Q: How can an antibody grip a patch rich in carboxylates, which are costly to strip of water? This site, on a RanBP2-type domain-containing protein from Fusarium, mixes glutamates and aspartates with small side chains across strands and loops. The binder is an antibody Fv, numbered sequentially along each chain.

Target: MPMVNRIREDTEVWKCMRTNPDGTTCRGATEPAQMLCEKCGLKRDVGAVANNEDGKKIGELKKVEATGIEHWEFNDN

Starting heavy and light chains: VH: EVQLVQSGAEVKKPGESLKISCKGSGYIFTLYRMGWVRQMPGKGLEWMGIINPWNSRTRYSPSFQGQVTISADKSITTAYLQWSSLKASDTAMYYCARYQVLGLVIAIKLWGQGTLVTVSS VL: DIVMTQTPLSSPVTLGQPASISCRSSQSLLFIEGISLLSWLQQRPGQPPRLLIYEASNRASGVPDRFSGSGAGTDFTLKISRVEAEDVGVYYCMQDKKYPRTFGGGTKVEIK

A model of the two together, with the target as the first chain:
Amino acid sequence: MPMVNRIREDTEVWKCMRTNPDGTTCRGATEPAQMLCEKCGLKRDVGAVANNEDGKKIGELKKVEATGIEHWEFNDN
Amino acid sequence: EVQLVQSGAEVKKPGESLKISCKGSGYIFTLYRMGWVRQMPGKGLEWMGIINPWNSRTRYSPSFQGQVTISADKSITTAYLQWSSLKASDTAMYYCARYQVLGLVIAIKLWGQGTLVTVSS
Amino acid sequence: DIVMTQTPLSSPVTLGQPASISCRSSQSLLFIEGISLLSWLQQRPGQPPRLLIYEASNRASGVPDRFSGSGAGTDFTLKISRVEAEDVGVYYCMQDKKYPRTFGGGTKVEIK
Repeated sequence: MPMVNRIREDTEVWKCMRTNPDGTTCRGATEPAQMLCEKCGLKRDVGAVANNEDGKKIGELKKVEATGIEHWEFNDN
Repeated sequence: EVQLVQSGAEVKKPGESLKISCKGSGYIFTLYRMGWVRQMPGKGLEWMGIINPWNSRTRYSPSFQGQVTISADKSITTAYLQWSSLKASDTAMYYCARYQVLGLVIAIKLWGQGTLVTVSS
Repeated sequence: DIVMTQTPLSSPVTLGQPASISCRSSQSLLFIEGISLLSWLQQRPGQPPRLLIYEASNRASGVPDRFSGSGAGTDFTLKISRVEAEDVGVYYCMQDKKYPRTFGGGTKVEIK
């Protein structure tokens, strides 16, 4: 399980996959450097998806430590 | 208020170097990518390239790769466009343009006022 | 590179009448969920470009509702429902799907 502790530099945006109060998925896109989702305003959390410049999923946020350290799993590509 | 303020007009001769600037203010500079766009006199817009100030990564249009250098200094919230040796064909208006997320991708939202560069003997 | 072709080159319009500008891309701009990655820009005389429309049909903040975008895939249209004097300028389409980003050649809207 090749987990890394930072979002990969070829990420164009990350997508928020939080569940909204109405049961729908946020899906807000945000710059990798920004920790707060542009759509819902909440901090990047487990389930966030990293997309490359072609809109392809390249990784997913799997764990966030209490200290704020992120653990990402990236696919090859 | 978010602003992009570019350096003033330049009159240069062929073979001279030049570095023009674009200062971003009113926002956190490292959170947004900055592009450069050329507009030759009487012509349309041409995308030159983009920099991410967060990690200094750049990407150039093939037409401009090796012709210009795009850089940024995040300590003074400024992006740069630079030529080592100007040509008369570099005469144009140059715009910086700030990207941000618009819907599902990043796209240009905010433009600088432009820097006119005139290169003539 | 994705080639963007705009028509017409010039659109003289009587005040209060509609204008329509076409943009065609050499490759599909379709992205996920049926969204097409096309922007429309306005450049008034002597001014920098200004974003009007993103994702083919979404108006940017502060853009009047007389501007609307439509189309998908490779064929797109910008409409101005009632042209006002302040709408004089050059309009560009731009694709946001691939690098390098590319622009249409521009359409000049002018009052006749």

A: In the starting model, heavy Arg33 forms salt bridges with target Glu12 and Glu31. Heavy Arg57, heavy Arg59 and light Arg101 pair with target Glu9, Glu53 and Glu12, respectively, while heavy Leu31, Trp54 and Val101 rest along the target stretch from Ala29 to Gln34. All structures and binding effects here come from computation, not measurement. Each variant is compared with the baseline, the best design so far.

Q: What happens with aspartate in place of heavy Tyr32, leucine in place of heavy Trp54 and aspartate in place of light Glu33?

A: This variant is predicted to weaken binding greatly. Heavy Trp54 originally covers target Pro32 and Ala33, and heavy Tyr32 grazes target Glu31, Gln34 and Glu38. The variant has no reliable pose. Less packing and a new negative charge near glutamates are plausible causes, but no mutation can be singled out.

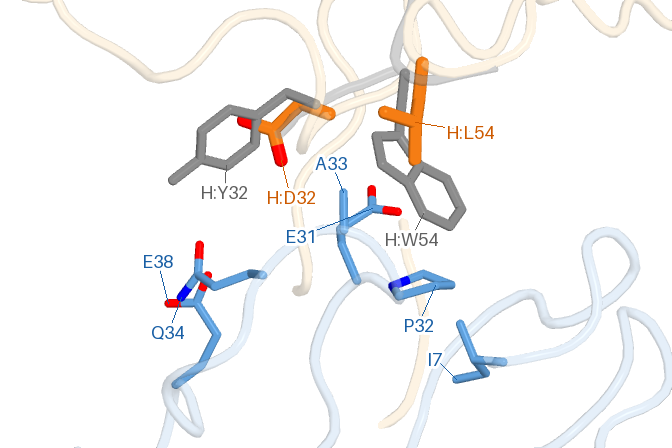
Leucine in place of heavy Trp54 and aspartate in place of heavy Tyr32 are overlaid on the baseline pose, with old side chains gray, new ones orange, and target Ile7, Glu31, Pro32, Ala33, Gln34 and Glu38 blue. Here and below, any dashes link polar atoms that lie close in one sampled model; the description keeps to bonds found in a majority of the models.

Q: And tyrosine in place of heavy Arg57?

A: Predicted binding is about the same, so the baseline stays. The salt bridge to target Glu9 goes, as does heavy Arg33's hydrogen bond to the target Thr11 backbone. In apparent compensation, the ring lies against target Glu9 and Asp10, and heavy Asn55 bonds to that glutamate's backbone.

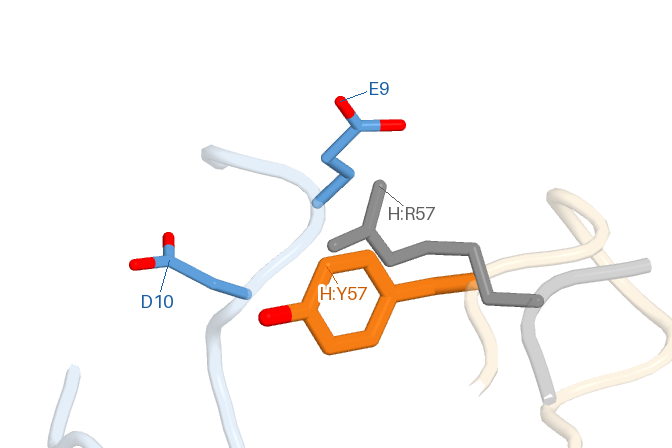
Tyrosine in place of heavy Arg57 is shown with target Glu9 and Asp10.

Q: What about valine in place of heavy Leu31, glycine in place of heavy Arg33 and leucine in place of heavy Asn55?

A: The combination is far inferior by the score, and its placement on the target is uncertain. In the baseline, heavy Leu31 touches target Ala33 and Gln34, while heavy Arg33 supplements its salt bridges with hydrogen bonds to the backbone of target Thr11 and Glu12. Glycine has no side chain for that work, though the other mutations may contribute.

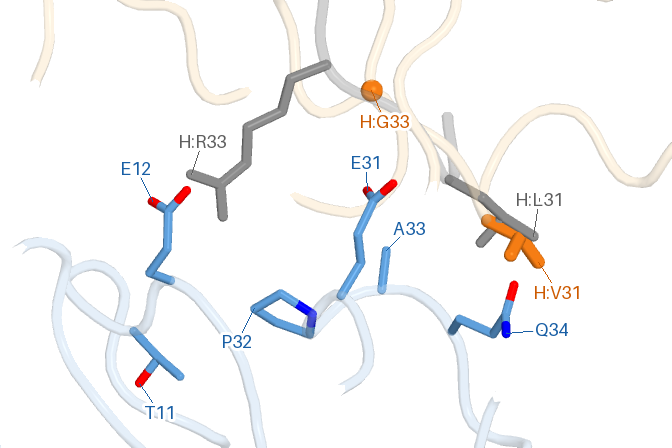
Valine in place of heavy Leu31 and glycine in place of heavy Arg33 appear with target Thr11, Glu12, Glu31, Pro32, Ala33 and Gln34.

Q: How does lysine in place of light Tyr99 fare?

A: It is roughly level by the score and is not kept. Tyrosine hydrogen-bonds to target Glu12 and leans on both it and Glu53. Lysine forms salt bridges with both, but light Arg101 loses its own to target Glu12, suggesting an even trade.

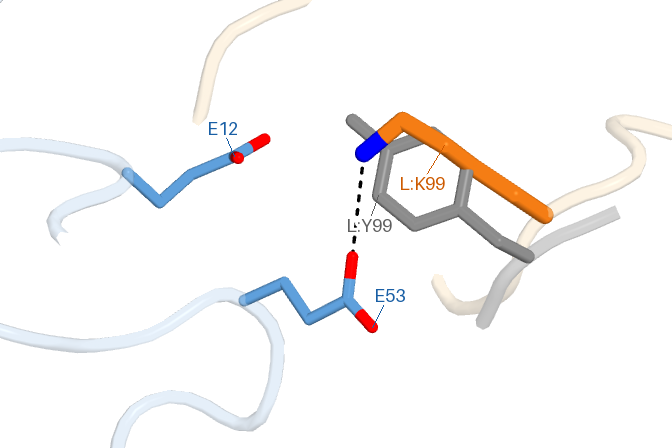
Lysine in place of light Tyr99 is drawn with target Glu12 and Glu53.

Q: Suppose there is tyrosine in place of heavy Arg33, lysine in place of heavy Val101 and asparagine in place of light Tyr99?

A: Together they are predicted to impair binding severely. The original arginine and tyrosine both engage target Glu12, and the valine sits against target Ala29 and Thr30. Disturbing both areas may explain the result, but there is no dependable pose from which to read new contacts.

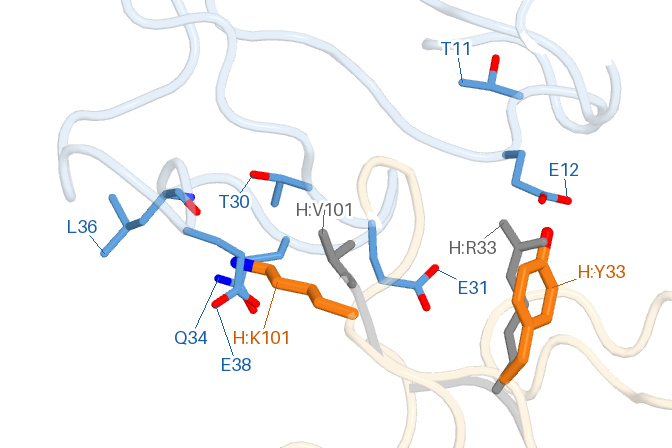
Tyrosine in place of heavy Arg33 and lysine in place of heavy Val101 are overlaid on the baseline pose with target Thr11, Glu12, Thr30, Glu31, Gln34, Leu36 and Glu38.

Q: What does tryptophan in place of heavy Tyr99 do?

A: It is predicted to weaken binding. Either ring only brushes target Glu31, and heavy Arg33 gains packing against that glutamate, so the contacts do not explain the decline.

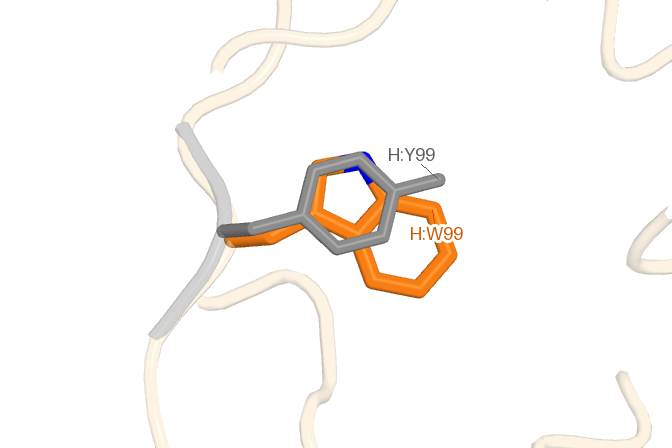
Tryptophan in place of heavy Tyr99 is shown with no target residue near enough to draw.

Q: And glycine in place of light Phe31?

A: The score hardly moves, and phenylalanine stays. Its contact with target Gly55 disappears, but light Ile32 takes that up, light Glu33 pairs with target Lys15, and heavy Ile106 reaches target Val13. Other residues seem able to cover for the missing ring.

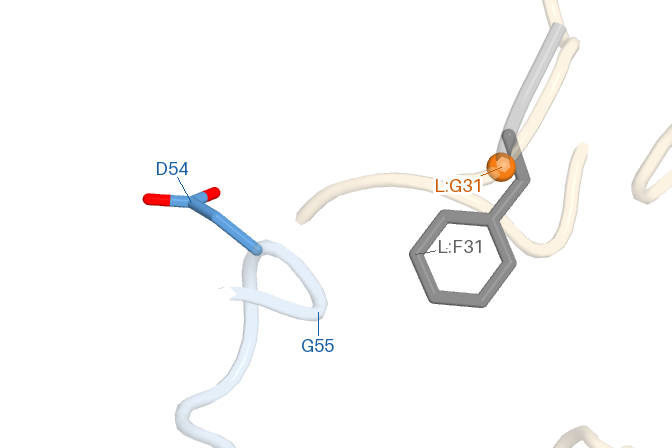
Glycine in place of light Phe31 appears with target Asp54 and Gly55.

Q: What about tyrosine in place of heavy Arg33 on its own?

A: This mutation alone is predicted to weaken binding greatly, leaving no trustworthy pose. A neutral phenol probably cannot replace a charged guanidinium that engages target Glu12, Glu31 and the nearby backbone together.

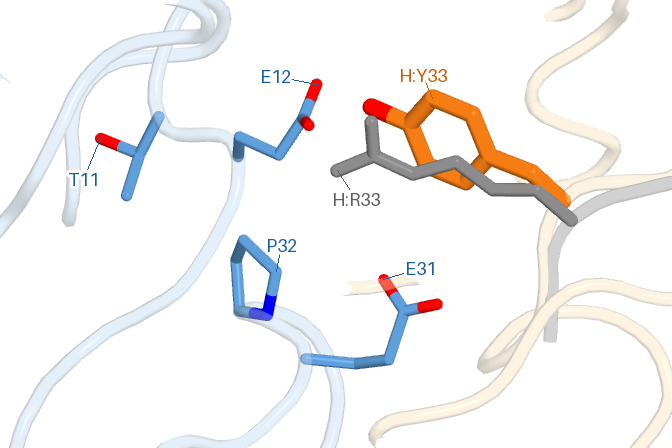
Tyrosine in place of heavy Arg33 is overlaid on the baseline pose with target Thr11, Glu12, Glu31 and Pro32.

Q: How about asparagine in place of heavy Arg57, valine in place of heavy Gly103 and leucine in place of light Phe31?

A: By the score, this variant is far inferior, and its contacts cannot be assigned with confidence. The arginine and phenylalanine, which meet target Glu9 and Gly55, each tolerate a different replacement. That casts suspicion on heavy Gly103, near target Ala29, where valine could restrict the loop, but this mutation is not isolated.

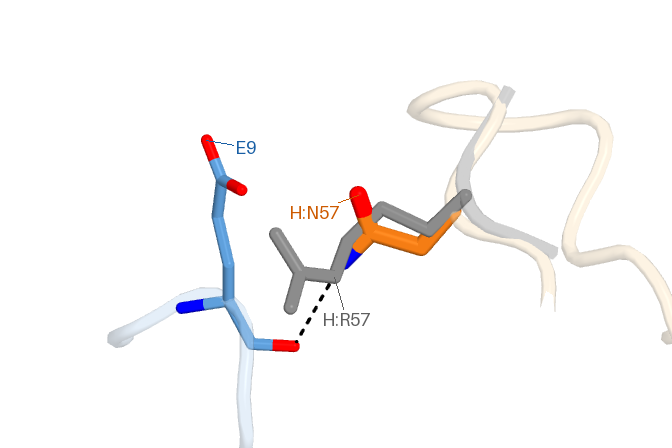
Asparagine in place of heavy Arg57 is drawn with target Glu9.

Q: What follows from arginine in place of light Lys97?

A: It is predicted to strengthen binding and becomes the baseline. Lysine only skims target Glu53, whereas arginine forms a salt bridge with target Asp54, as light Lys98 now does too. Arginine's reach and broad charged group may suit this acidic loop, outweighing heavy Arg33's lost hydrogen bond to the target Thr11 backbone.

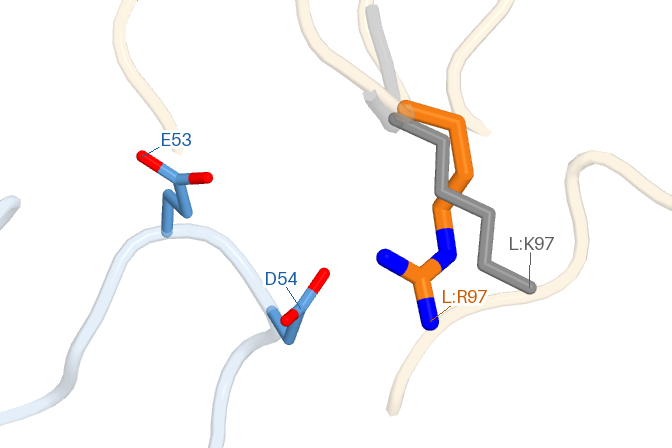
Arginine in place of light Lys97 is shown with target Glu53 and Asp54.

Q: On this baseline, what does lysine in place of light Tyr99 do?

A: Again, predicted binding is essentially unchanged, and tyrosine remains. Salt bridges to target Glu12 and Glu53 replace its packing and hydrogen bond. Extra packing by heavy Arg33 and Ile106 brings no clear net benefit.

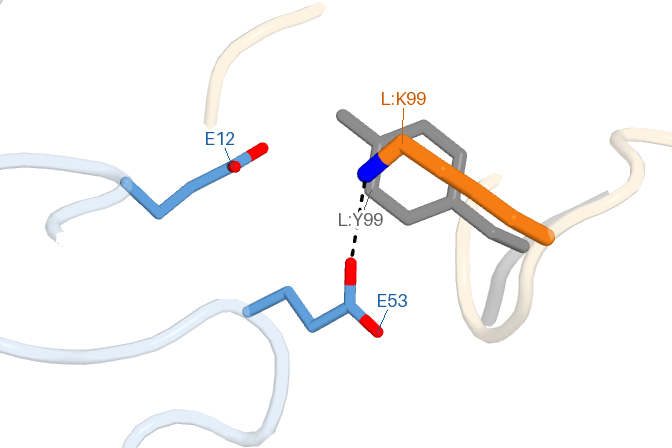
Lysine in place of light Tyr99 appears with target Glu12 and Glu53.

Q: And proline in place of heavy Ile106?

A: This variant is superior by the score and is carried forward. Proline rests on target Glu12, as isoleucine does. Elsewhere, heavy Leu31 gains a backbone hydrogen bond to target Gln34, heavy Val101 reaches target Glu31, and heavy Arg33 shifts its packing from target Glu12 to Glu31. Proline's constrained backbone may hold the third heavy-chain binding loop in a favorable shape.

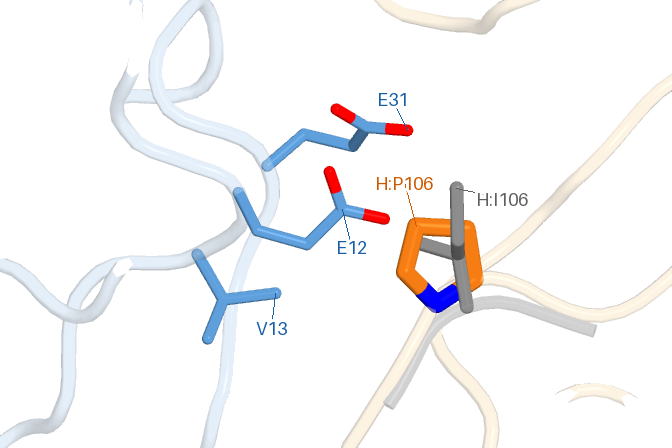
Proline in place of heavy Ile106 is drawn with target Glu12, Val13 and Glu31.

Q: What happens with glutamine in place of heavy Arg57, threonine in place of heavy Val101 and threonine in place of light Arg97?

A: The set is predicted to impair binding greatly. Heavy Gln57 hydrogen-bonds to target Glu9 but lacks arginine's packing there. Heavy Thr101 keeps target Ala29 and Thr30 but loses Glu31, and light Thr97 gives up the salt bridge to target Asp54. Removing positive charge opposite an acidic surface probably contributes, though each mutation's share is unknown.

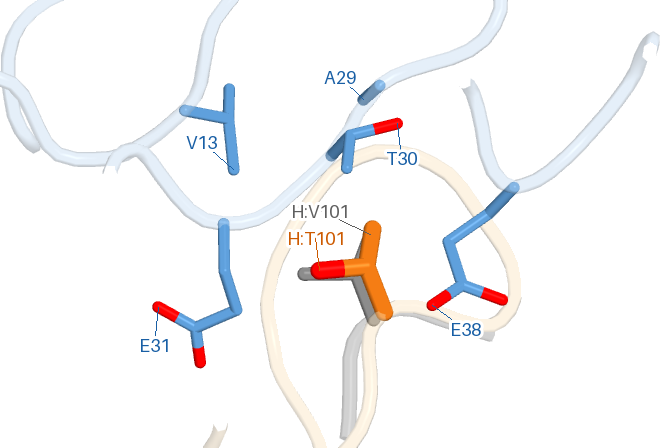
Threonine in place of heavy Val101 is shown with target Val13, Ala29, Thr30, Glu31 and Glu38.

Q: What about isoleucine in place of heavy Leu31, alanine in place of heavy Asn52 and valine in place of heavy Ala107?

A: These are predicted to improve binding, and all enter the baseline. Heavy Ile31 lies against target Glu31 and Gln34, giving up leucine's contact with target Ala33 and its backbone hydrogen bond. Target Glu31 also gains packing from heavy Tyr32 and a backbone hydrogen bond from heavy Val101. Heavy Arg33 loses its salt bridge there and settles against target Glu12 again. Heavy positions 52 and 107 make no lasting target contact before or after, so any effect of theirs is presumably indirect. The credit belongs to the group.

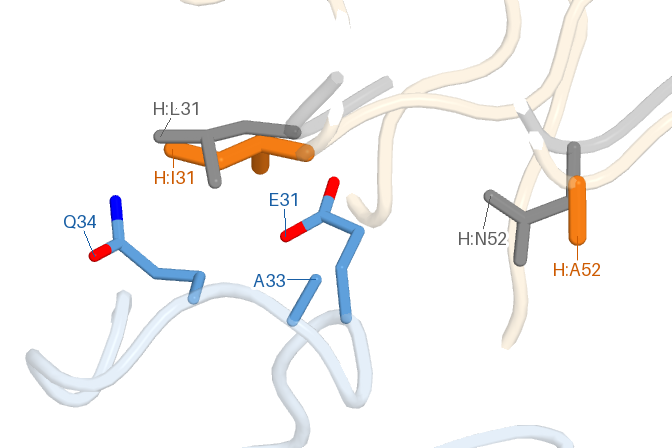
Isoleucine in place of heavy Leu31 and alanine in place of heavy Asn52 appear with target Glu31, Ala33 and Gln34.

Q: How does tyrosine in place of light Phe31 compare?

A: It is about equal by the score and is not adopted. The ring still meets target Gly55 but no longer Asp54, and heavy Val101 loses touch with target Val13. The added hydroxyl has no evident target partner.

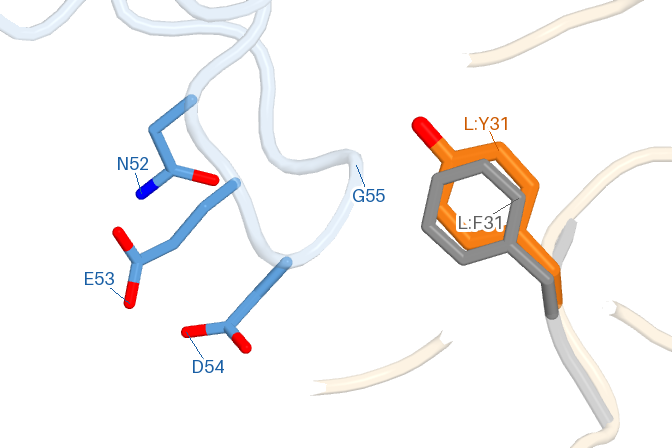
Tyrosine in place of light Phe31 is drawn with target Asn52, Glu53, Asp54 and Gly55.

Q: Which design ranks highest overall?

A: The one carrying heavy Ile31, Ala52, Pro106 and Val107 with light Arg97. It is far superior to the start by the score, and its interface is modelled with confidence.

Its sequence: VH: EVQLVQSGAEVKKPGESLKISCKGSGYIFTIYRMGWVRQMPGKGLEWMGIIAPWNSRTRYSPSFQGQVTISADKSITTAYLQWSSLKASDTAMYYCARYQVLGLVPVIKLWGQGTLVTVSS VL: DIVMTQTPLSSPVTLGQPASISCRSSQSLLFIEGISLLSWLQQRPGQPPRLLIYEASNRASGVPDRFSGSGAGTDFTLKISRVEAEDVGVYYCMQDRKYPRTFGGGTKVEIK

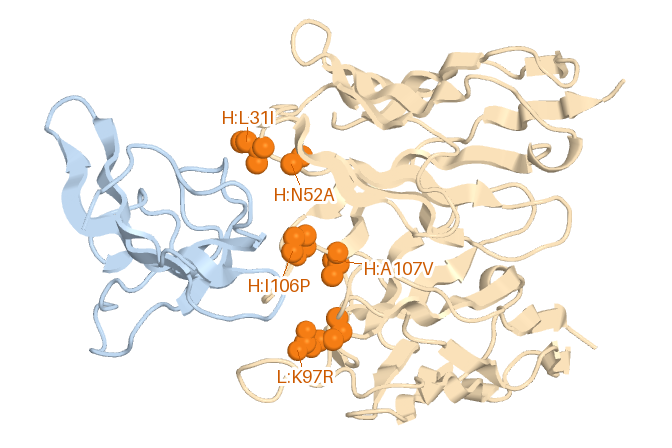
The whole final complex shows the target in pale blue, the binder in pale orange and side chains that differ from the start as orange spheres.

Q: So what does this target want from a binder?

A: The predictions favor positive side chains facing its carboxylates. Heavy Arg33 has the clearest support, holding target Glu12 and the adjoining backbone, with light Tyr99 and Arg101 engaging the same glutamate. Arginine is preferred over lysine at light 97, joining light Lys98 at target Asp54, while heavy Arg59 pairs with target Glu53.

Beside these charges, the favored design has nonpolar packing: heavy Ile31, Trp54 and Val101 along target Ala29 to Gln34, and proline at heavy 106 against target Glu12 and Val13. There is latitude for tyrosine at heavy 57, lysine at light 99, and glycine or tyrosine at light 31.

The predictions argue against replacing heavy Arg33 or putting tryptophan at heavy 99. More tentatively, since the evidence comes from combined mutations, they discourage an acid at heavy 32, a smaller side chain at heavy 54, a polar one at heavy 101 and added bulk at heavy 103.